Side-chain replacements in a minibinder designed against dihydroneopterin aldolase

The target is dihydroneopterin aldolase from Actinomycetes, an enzyme of folate biosynthesis. The site is a largely helical surface with an adjoining loop, where small and aliphatic side chains lie among polar and acidic ones.

Target sequence, possibly a single domain of the protein: MTADLTGALLGTNADLVTLTGVSAVGHHGVFAHEKRDGQTFVVDVTCRLRRPAREDRLETTVDYGALAGQVVALIEGGPYDLIETLADVIADACLAQPLVDAAVVTVHKPEAPMPVRVADAAVTVARVR

Starting design, a minibinder of 63 residues: SREKIVKNLRKILGISEEELKGKIQIKPSKTYPGQWYLIIINYKAGRPLVRTLSEEEAEKILQ

This is the structural model for those sequences.
């Protein structure tokens, strides 16, 4: 899951803030039962900071507690037909923060209705400013 | 009432007219009882606004 971000870190002097496993119930999906009943979505977010945190001050970095709250709000919002759309909206919310110049977002839909057994279905989007 | 909600968001929260051009969603949090969410998504601007509201704030905005 993190291999792409390792390459980015090695190529820059950039700090990353990562939230793993932010979960809530959402109603995203194309099927009526998904929109009616909902299901659990799990989100991983990595934000690349424009500058390293300075002087041990919160305003010099991303408030990851507030970011986690925003991710939960977006999972509970919409709904959207595609988890790609949810991932895009979450990435855009990350980039709305001035200190964030790249975001990688994975949305997991582990209960997705599937014709075969899979352990997970997920979409990863990456956005660079 | 979209116009009323927009007026209240500007007055109560100081949110700019540009930020308010998106799709506005105000709903109670299922995860955190007693909290509400304000979500504004403007696909053209690419900058969603996502914040929490108290129940009191949500009531004033929705009046």
């Amino acid at each position: 899951m993190t291999a792409d971000l390792t390459g980015a870190l090695l190529g820059t002097n950039a700090d990353l803030v990562t939230l793993t496993g932010v979960s809530a119930v959402g109603h995203h999906g194309v099927f009526a039962h998904e929109k009616r009943d909902g299901q659990t979505f799990v989100v991983d977010v990595t934000c690349r900071l424009r500058r390293p945190a300075r002087e041990d001050r919160l305003e010099t970095t991303v408030d990851y507690g507030a970011l986690a709250g925003q991710v939960v709000a977006l999972i509970e919002g919409g709904p959207y037909d595609l988890i790609e759309t949810l991932a895009d909206v979450i990435a855009d919310a990350c980039l709305a923060q001035p200190l964030v110049d790249a975001a990688v977002v994975t949305v997991h839909k582990p209960e997705a209705p599937m014709p075969v057994r899979v352990a997970d279905a997920a979409v990863t989007v990456a956005r660079v400013r | 009432s979209r116009e009323k909600i927009v007026k209240n968001l500007r007055k109560i929260l100081g949110i700019s007219e540009e930020e308010l051009k998106g799709k506005i969603q105000i709903k109670p949090s299922k995860t955190y009882p007693g909290q509400w969410y304000l979500i504004i998504i403007n696909y053209k601007a690419g900058r969603p606004l996502v914040r929490t509201l108290s129940e009191e704030e949500a009531e004033k905005i929705l009046q």

In the starting model, the binder's first strand and the following loop hydrogen-bond to target E76, G78 and H27. Its second strand lies against target A73, E76 and V89, and its third against Q70, L74, D92 and A93. All structures and changes in binding described here come from computation, not measurement. Replacements always refer to the binder, and each variant is made from, and compared with, the best design so far.

1. Q25→H/Y32→K ranks far worse than the starting design. Binder Q25, on the first strand, rests on target G77 and hydrogen-bonds to the G78 backbone, while loop residue Y32 grazes target V72. The variant cannot be placed reliably on the target. Histidine may fail to reproduce the glutamine's bond, but the lysine could equally be responsible.

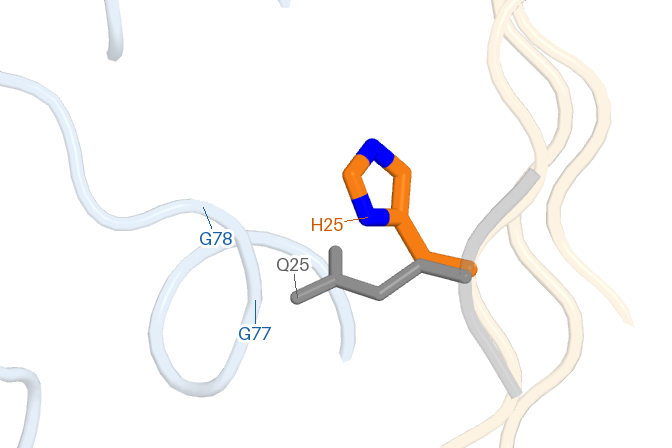
Q25→H on the earlier pose near target G77 and G78, with the old side chain gray, the new one orange and target residues blue. Throughout, dashed lines are the polar contacts of just the one model drawn; the description keeps to bonds found in a majority of the models.

2. With Q25→H/K30→L/T31→D, predicted affinity falls sharply. In the binder's loop, K30 hydrogen-bonds to target H27, and T31 touches target V72 and bonds to E76 through both backbone and side chain. No dependable complex emerges. Aspartate beside that glutamate would plausibly be repelled, although its effect cannot be separated from those of the other replacements.

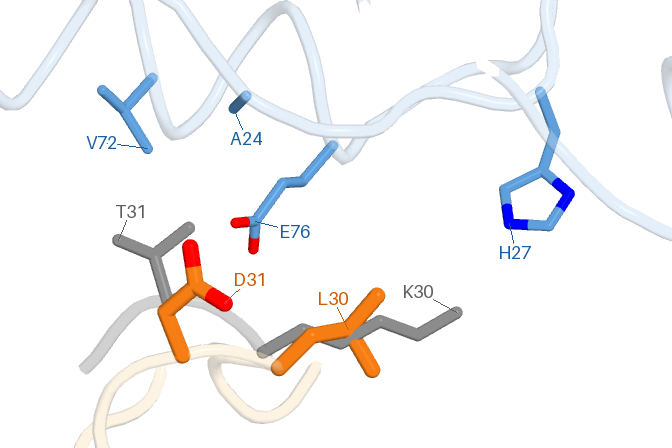
T31→D and K30→L on the earlier pose, with target H27, V72 and E76.

3. R47→W/P48→M, on the third strand, is predicted to be severely damaging. Binder R47 lies near the similarly charged target R129, and binder P48 sits on target D92 and A93. Removing the charge might seem helpful, yet the binder's position becomes uncertain, perhaps because the new side chains are too bulky here.

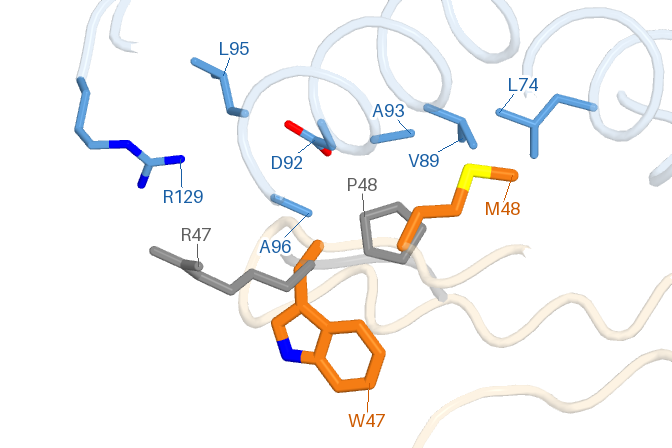
P48→M and R47→W on the earlier pose, with target D92, A93 and R129.

4. Y32→F/Y37→F improves the modelled interface. Binder F32 settles against target V72, which the tyrosine only brushes, and second-strand residue 37 shifts from target A73 and E76 to V72 and A73. Rings without hydroxyls probably suit this nonpolar patch, though neither replacement is tested alone. Both are carried forward.

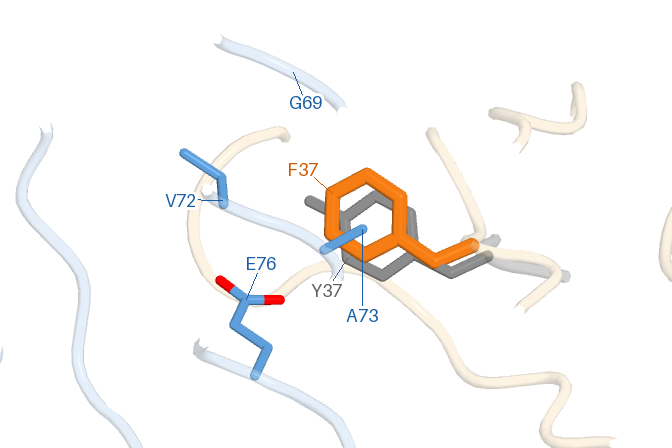
Y37→F beside target V72, A73 and E76.

5. S29→N/G46→Y is much less likely to bind, by the model. Binder S29, in the loop, and G46, on the third strand, make only glancing contact with target E76 and D92, respectively. The variant has no trustworthy placement, so the cause is unclear; a tyrosine ring may not fit where glycine does.

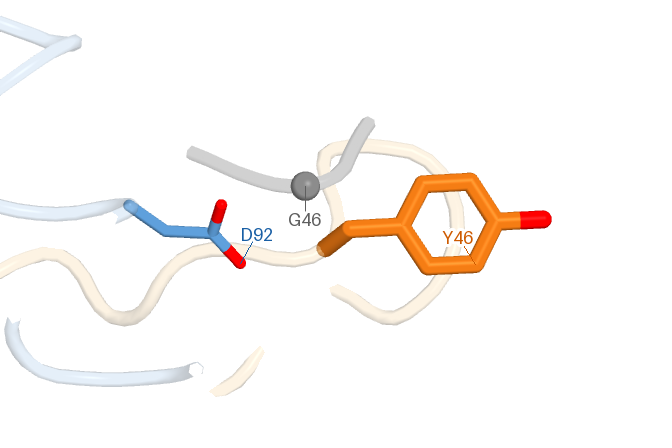
G46→Y on the earlier pose, beside target D92.

6. For Q25→R/V50→F, the modelled interface deteriorates greatly. Binder Q25 fits against target G77 and G78, while V50, on the third strand, touches target Q70 and L74 and bonds to Q70 through its backbone. No convincing bound arrangement remains. Both new side chains are larger and may hold the strands away from the target.

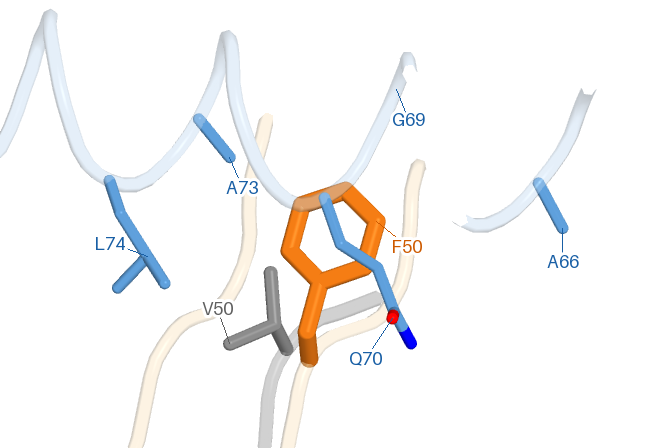
V50→F on the earlier pose, with target Q70, A73 and L74.

7. P28→V/I39→L ranks far below the best design so far. Binder P28, on the first strand, scarcely reaches target E76, and I39, on the second, rests on target A73. The model finds no settled position for the variant, and these modest contacts do not explain why. Proline and β-branched isoleucine may help to shape the binder itself.

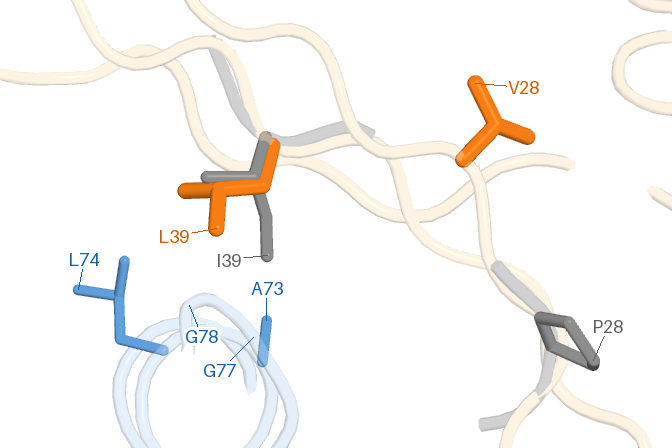
I39→L and P28→V on the earlier pose, with target A73, L74, G77 and G78.

8. P48→V is predicted to be advantageous. Valine keeps the proline's contacts with target D92 and A93 and also reaches L74 and V89, suggesting that a compact, branched side chain fills this hydrophobic patch more fully. Elsewhere, binder I39 gains contact with target L74, while binder V50 loses its backbone bond to target Q70. The replacement is retained.

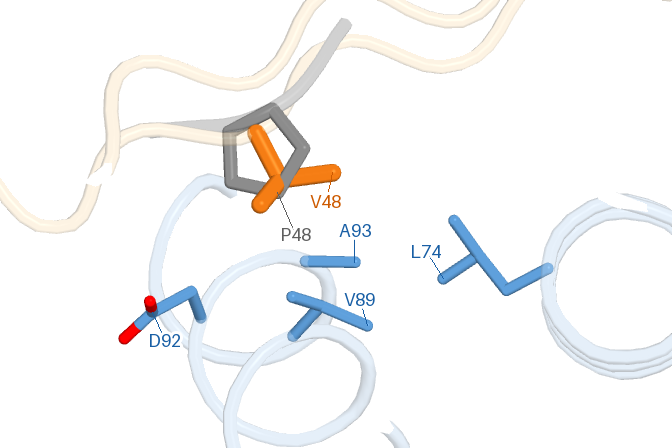
P48→V among target L74, V89, D92 and A93.

9. S29→D/V48→Y brings a steep fall in predicted affinity. In the best design so far, binder S29 hydrogen-bonds to target E76, and binder V48 sits among target L74, V89, D92 and A93. The variant's binding geometry is unresolved. Aspartate would put a negative charge beside the glutamate, and tyrosine may overfill the valine's space; either could account for the loss.

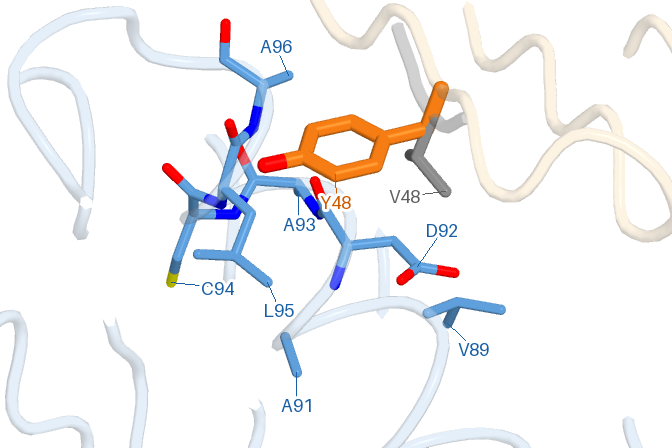
V48→Y on the earlier pose, with target V89, D92, A93 and A96.

10. With K30→A/Y43→F, both in loops, predicted affinity rises. Binder residue 30 keeps its backbone bond to target E76, which needs no lysine side chain. Binder F43 packs against target Y80 and V89, which the tyrosine merely skims, although binder I39 loses touch with target L74. Closer aromatic packing is a plausible source of the gain, but it is not isolated. Both replacements are kept.

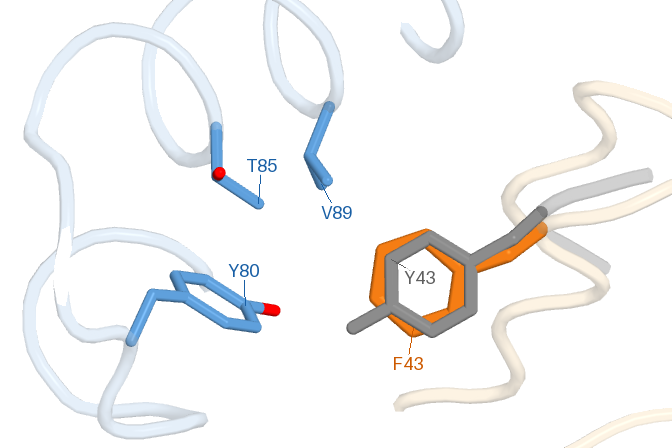
Y43→F beside target Y80, T85 and V89.

11. V48→M is predicted to be highly damaging. Methionine still meets target V89, D92 and A93 but loses L74, and the return of the backbone bond from binder V50 to target Q70 does not compensate. Since this replacement stands alone, it suggests that position 48 depends on shape as well as hydrophobicity, with a short branched chain fitting better than a long flexible one.

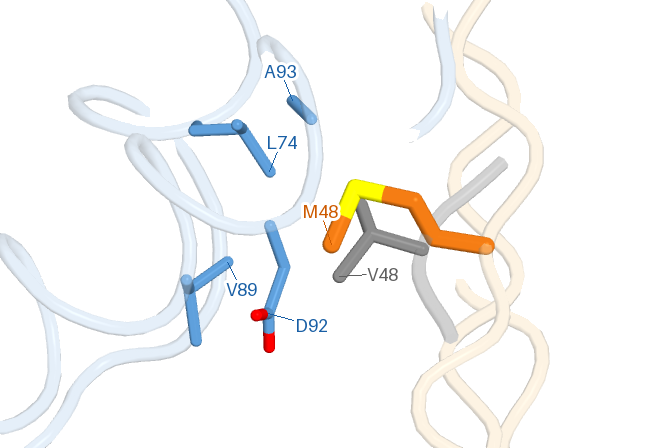
V48→M among target L74, V89, D92 and A93.

12. I39→K makes the design far less likely to bind, by the model. Lysine keeps the contact with target A73 and adds L74, but binder K27 loses its packing and hydrogen bond with target E76. The cost of burying a charge against nonpolar residues probably outweighs the added contact.

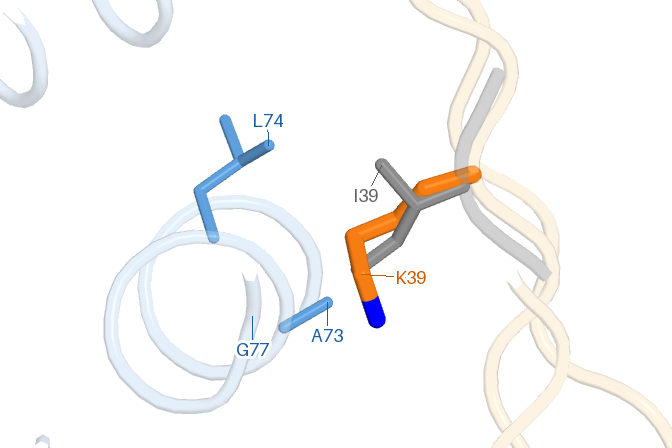
I39→K beside target A73, L74 and G77.

13. S29→Y/K30's successor A30→V/V50→A ranks better.

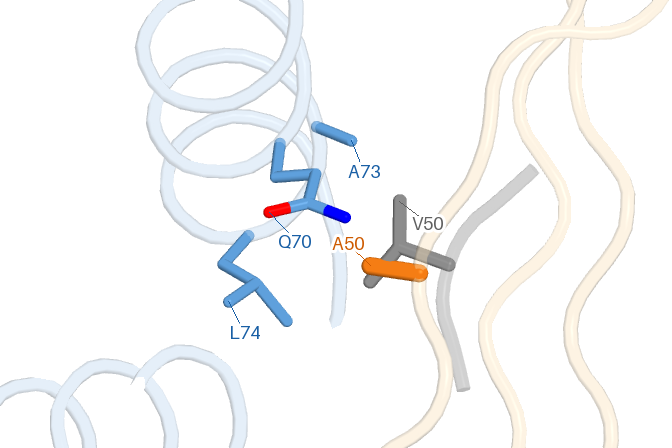
V50→A beside target Q70, A73 and L74.

14. F37→Y/A50→V is predicted to be tolerated, ranking about level with the best design so far, which now carries all three replacements of variant 13. That design exchanges the bond from binder S29 to target E76 for one from Y29 to the target G69 backbone, with the ring lying on target V72 and A73. Its V30 keeps the backbone bond to target E76, and its A50 regains the one to target Q70, perhaps by sitting closer. In the present variant, binder Y37 keeps the packing on target A73, E76 and G77 and adds a bond to the E76 backbone, while binder V50 gives up the bond to target Q70. These changes may offset each other, and neither is adopted.

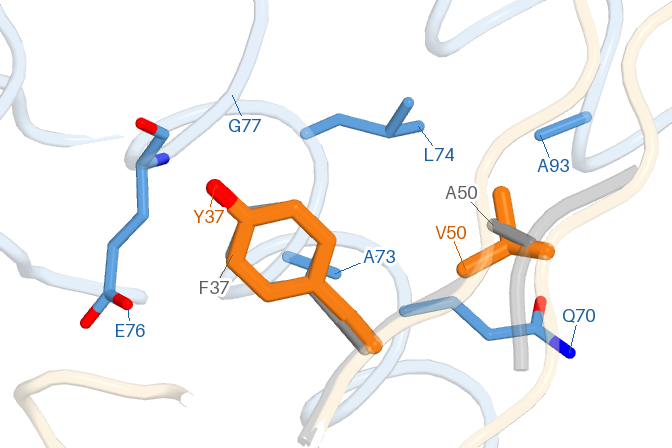
F37→Y and A50→V with target Q70, A73, L74, E76 and G77.

15. Y29→L/G46→K leaves predicted affinity essentially unchanged. Binder L29 loses the bond to target G69 and only grazes V72, A73 and E76. Binder K46 forms salt bridges with target D88 and D92, but also approaches the positive R127. The new charge pairing may balance the loss of the tyrosine's contacts. The best design so far stands.

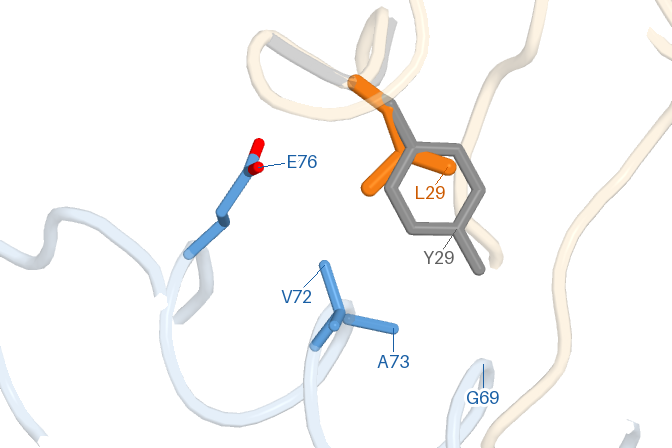
Y29→L beside target G69, V72, A73 and E76.

16. F32→I/I41→D causes the modelled interface to deteriorate severely. Binder F32 covers target V72, and I41, on the second strand, covers target V89; the variant yields no credible complex. Aspartate is a poor partner for valine and is the likelier cause, though losing the aromatic ring may contribute.

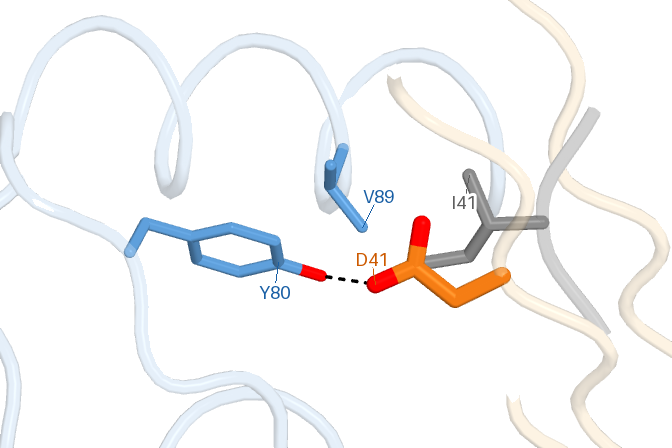
I41→D near target Y80 and V89.

17. P28→K/Y29→D/A50→K ranks much worse. Binder P28 is peripheral, but Y29 lies on target V72 and A73, and binder A50 fits against target Q70 and L74. The variant cannot be positioned with confidence. Charges at these packed positions are probably unfavorable, although the three effects cannot be separated.

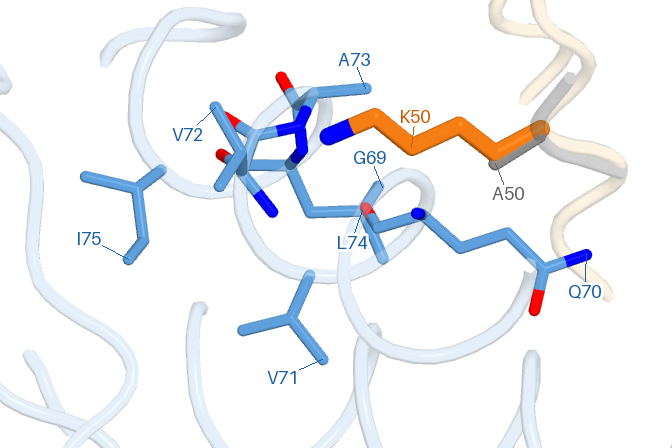
A50→K on the earlier pose, with target Q70, A73 and L74.

The best design overall is variant 13, which ranks far better than the start and has a confidently predicted interface. Relative to the starting design it carries S29→Y/K30→V/Y32→F/Y37→F/Y43→F/P48→V/V50→A.

Final design: SREKIVKNLRKILGISEEELKGKIQIKPYVTFPGQWFLIIINFKAGRVLARTLSEEEAEKILQ

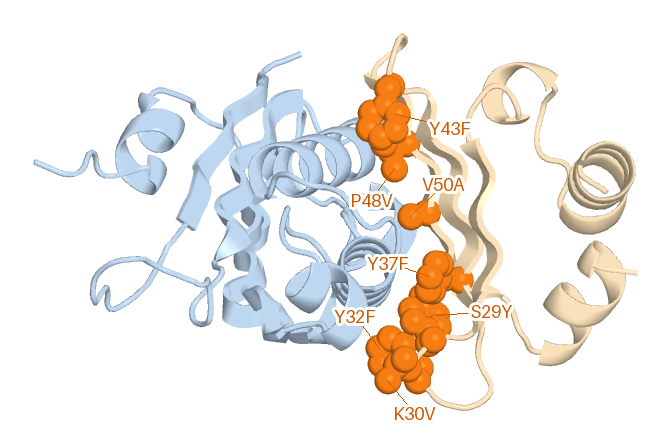
The final complex, with the target pale blue, the binder pale orange and side chains that differ from the start as orange spheres.

The predictions favor a binder that covers the target's nonpolar helical surface with closely fitted side chains. Aromatic rings at binder positions 29, 32 and 37 cover target V72 and A73, and phenylalanine at 43 meets target Y80 and V89. The strands favor aliphatic residues: isoleucine at 39 and 41, alanine or valine at 50 and, on the most direct evidence, valine at 48, between target L74, V89, D92 and A93. Polar anchoring comes from binder Q25 to target G78, Y29 to target G69, T31 and the backbone of residue 30 to target E76, and the backbone of residue 50 to target Q70. The predictions disfavor lysine at binder position 39 and methionine at 48. Less certainly, because the replacements come in combination, they also disfavor replacing Q25, bulky residues at 48 or 50, charges at 41 or 50, and acidic residues at 29 or 31, next to target E76.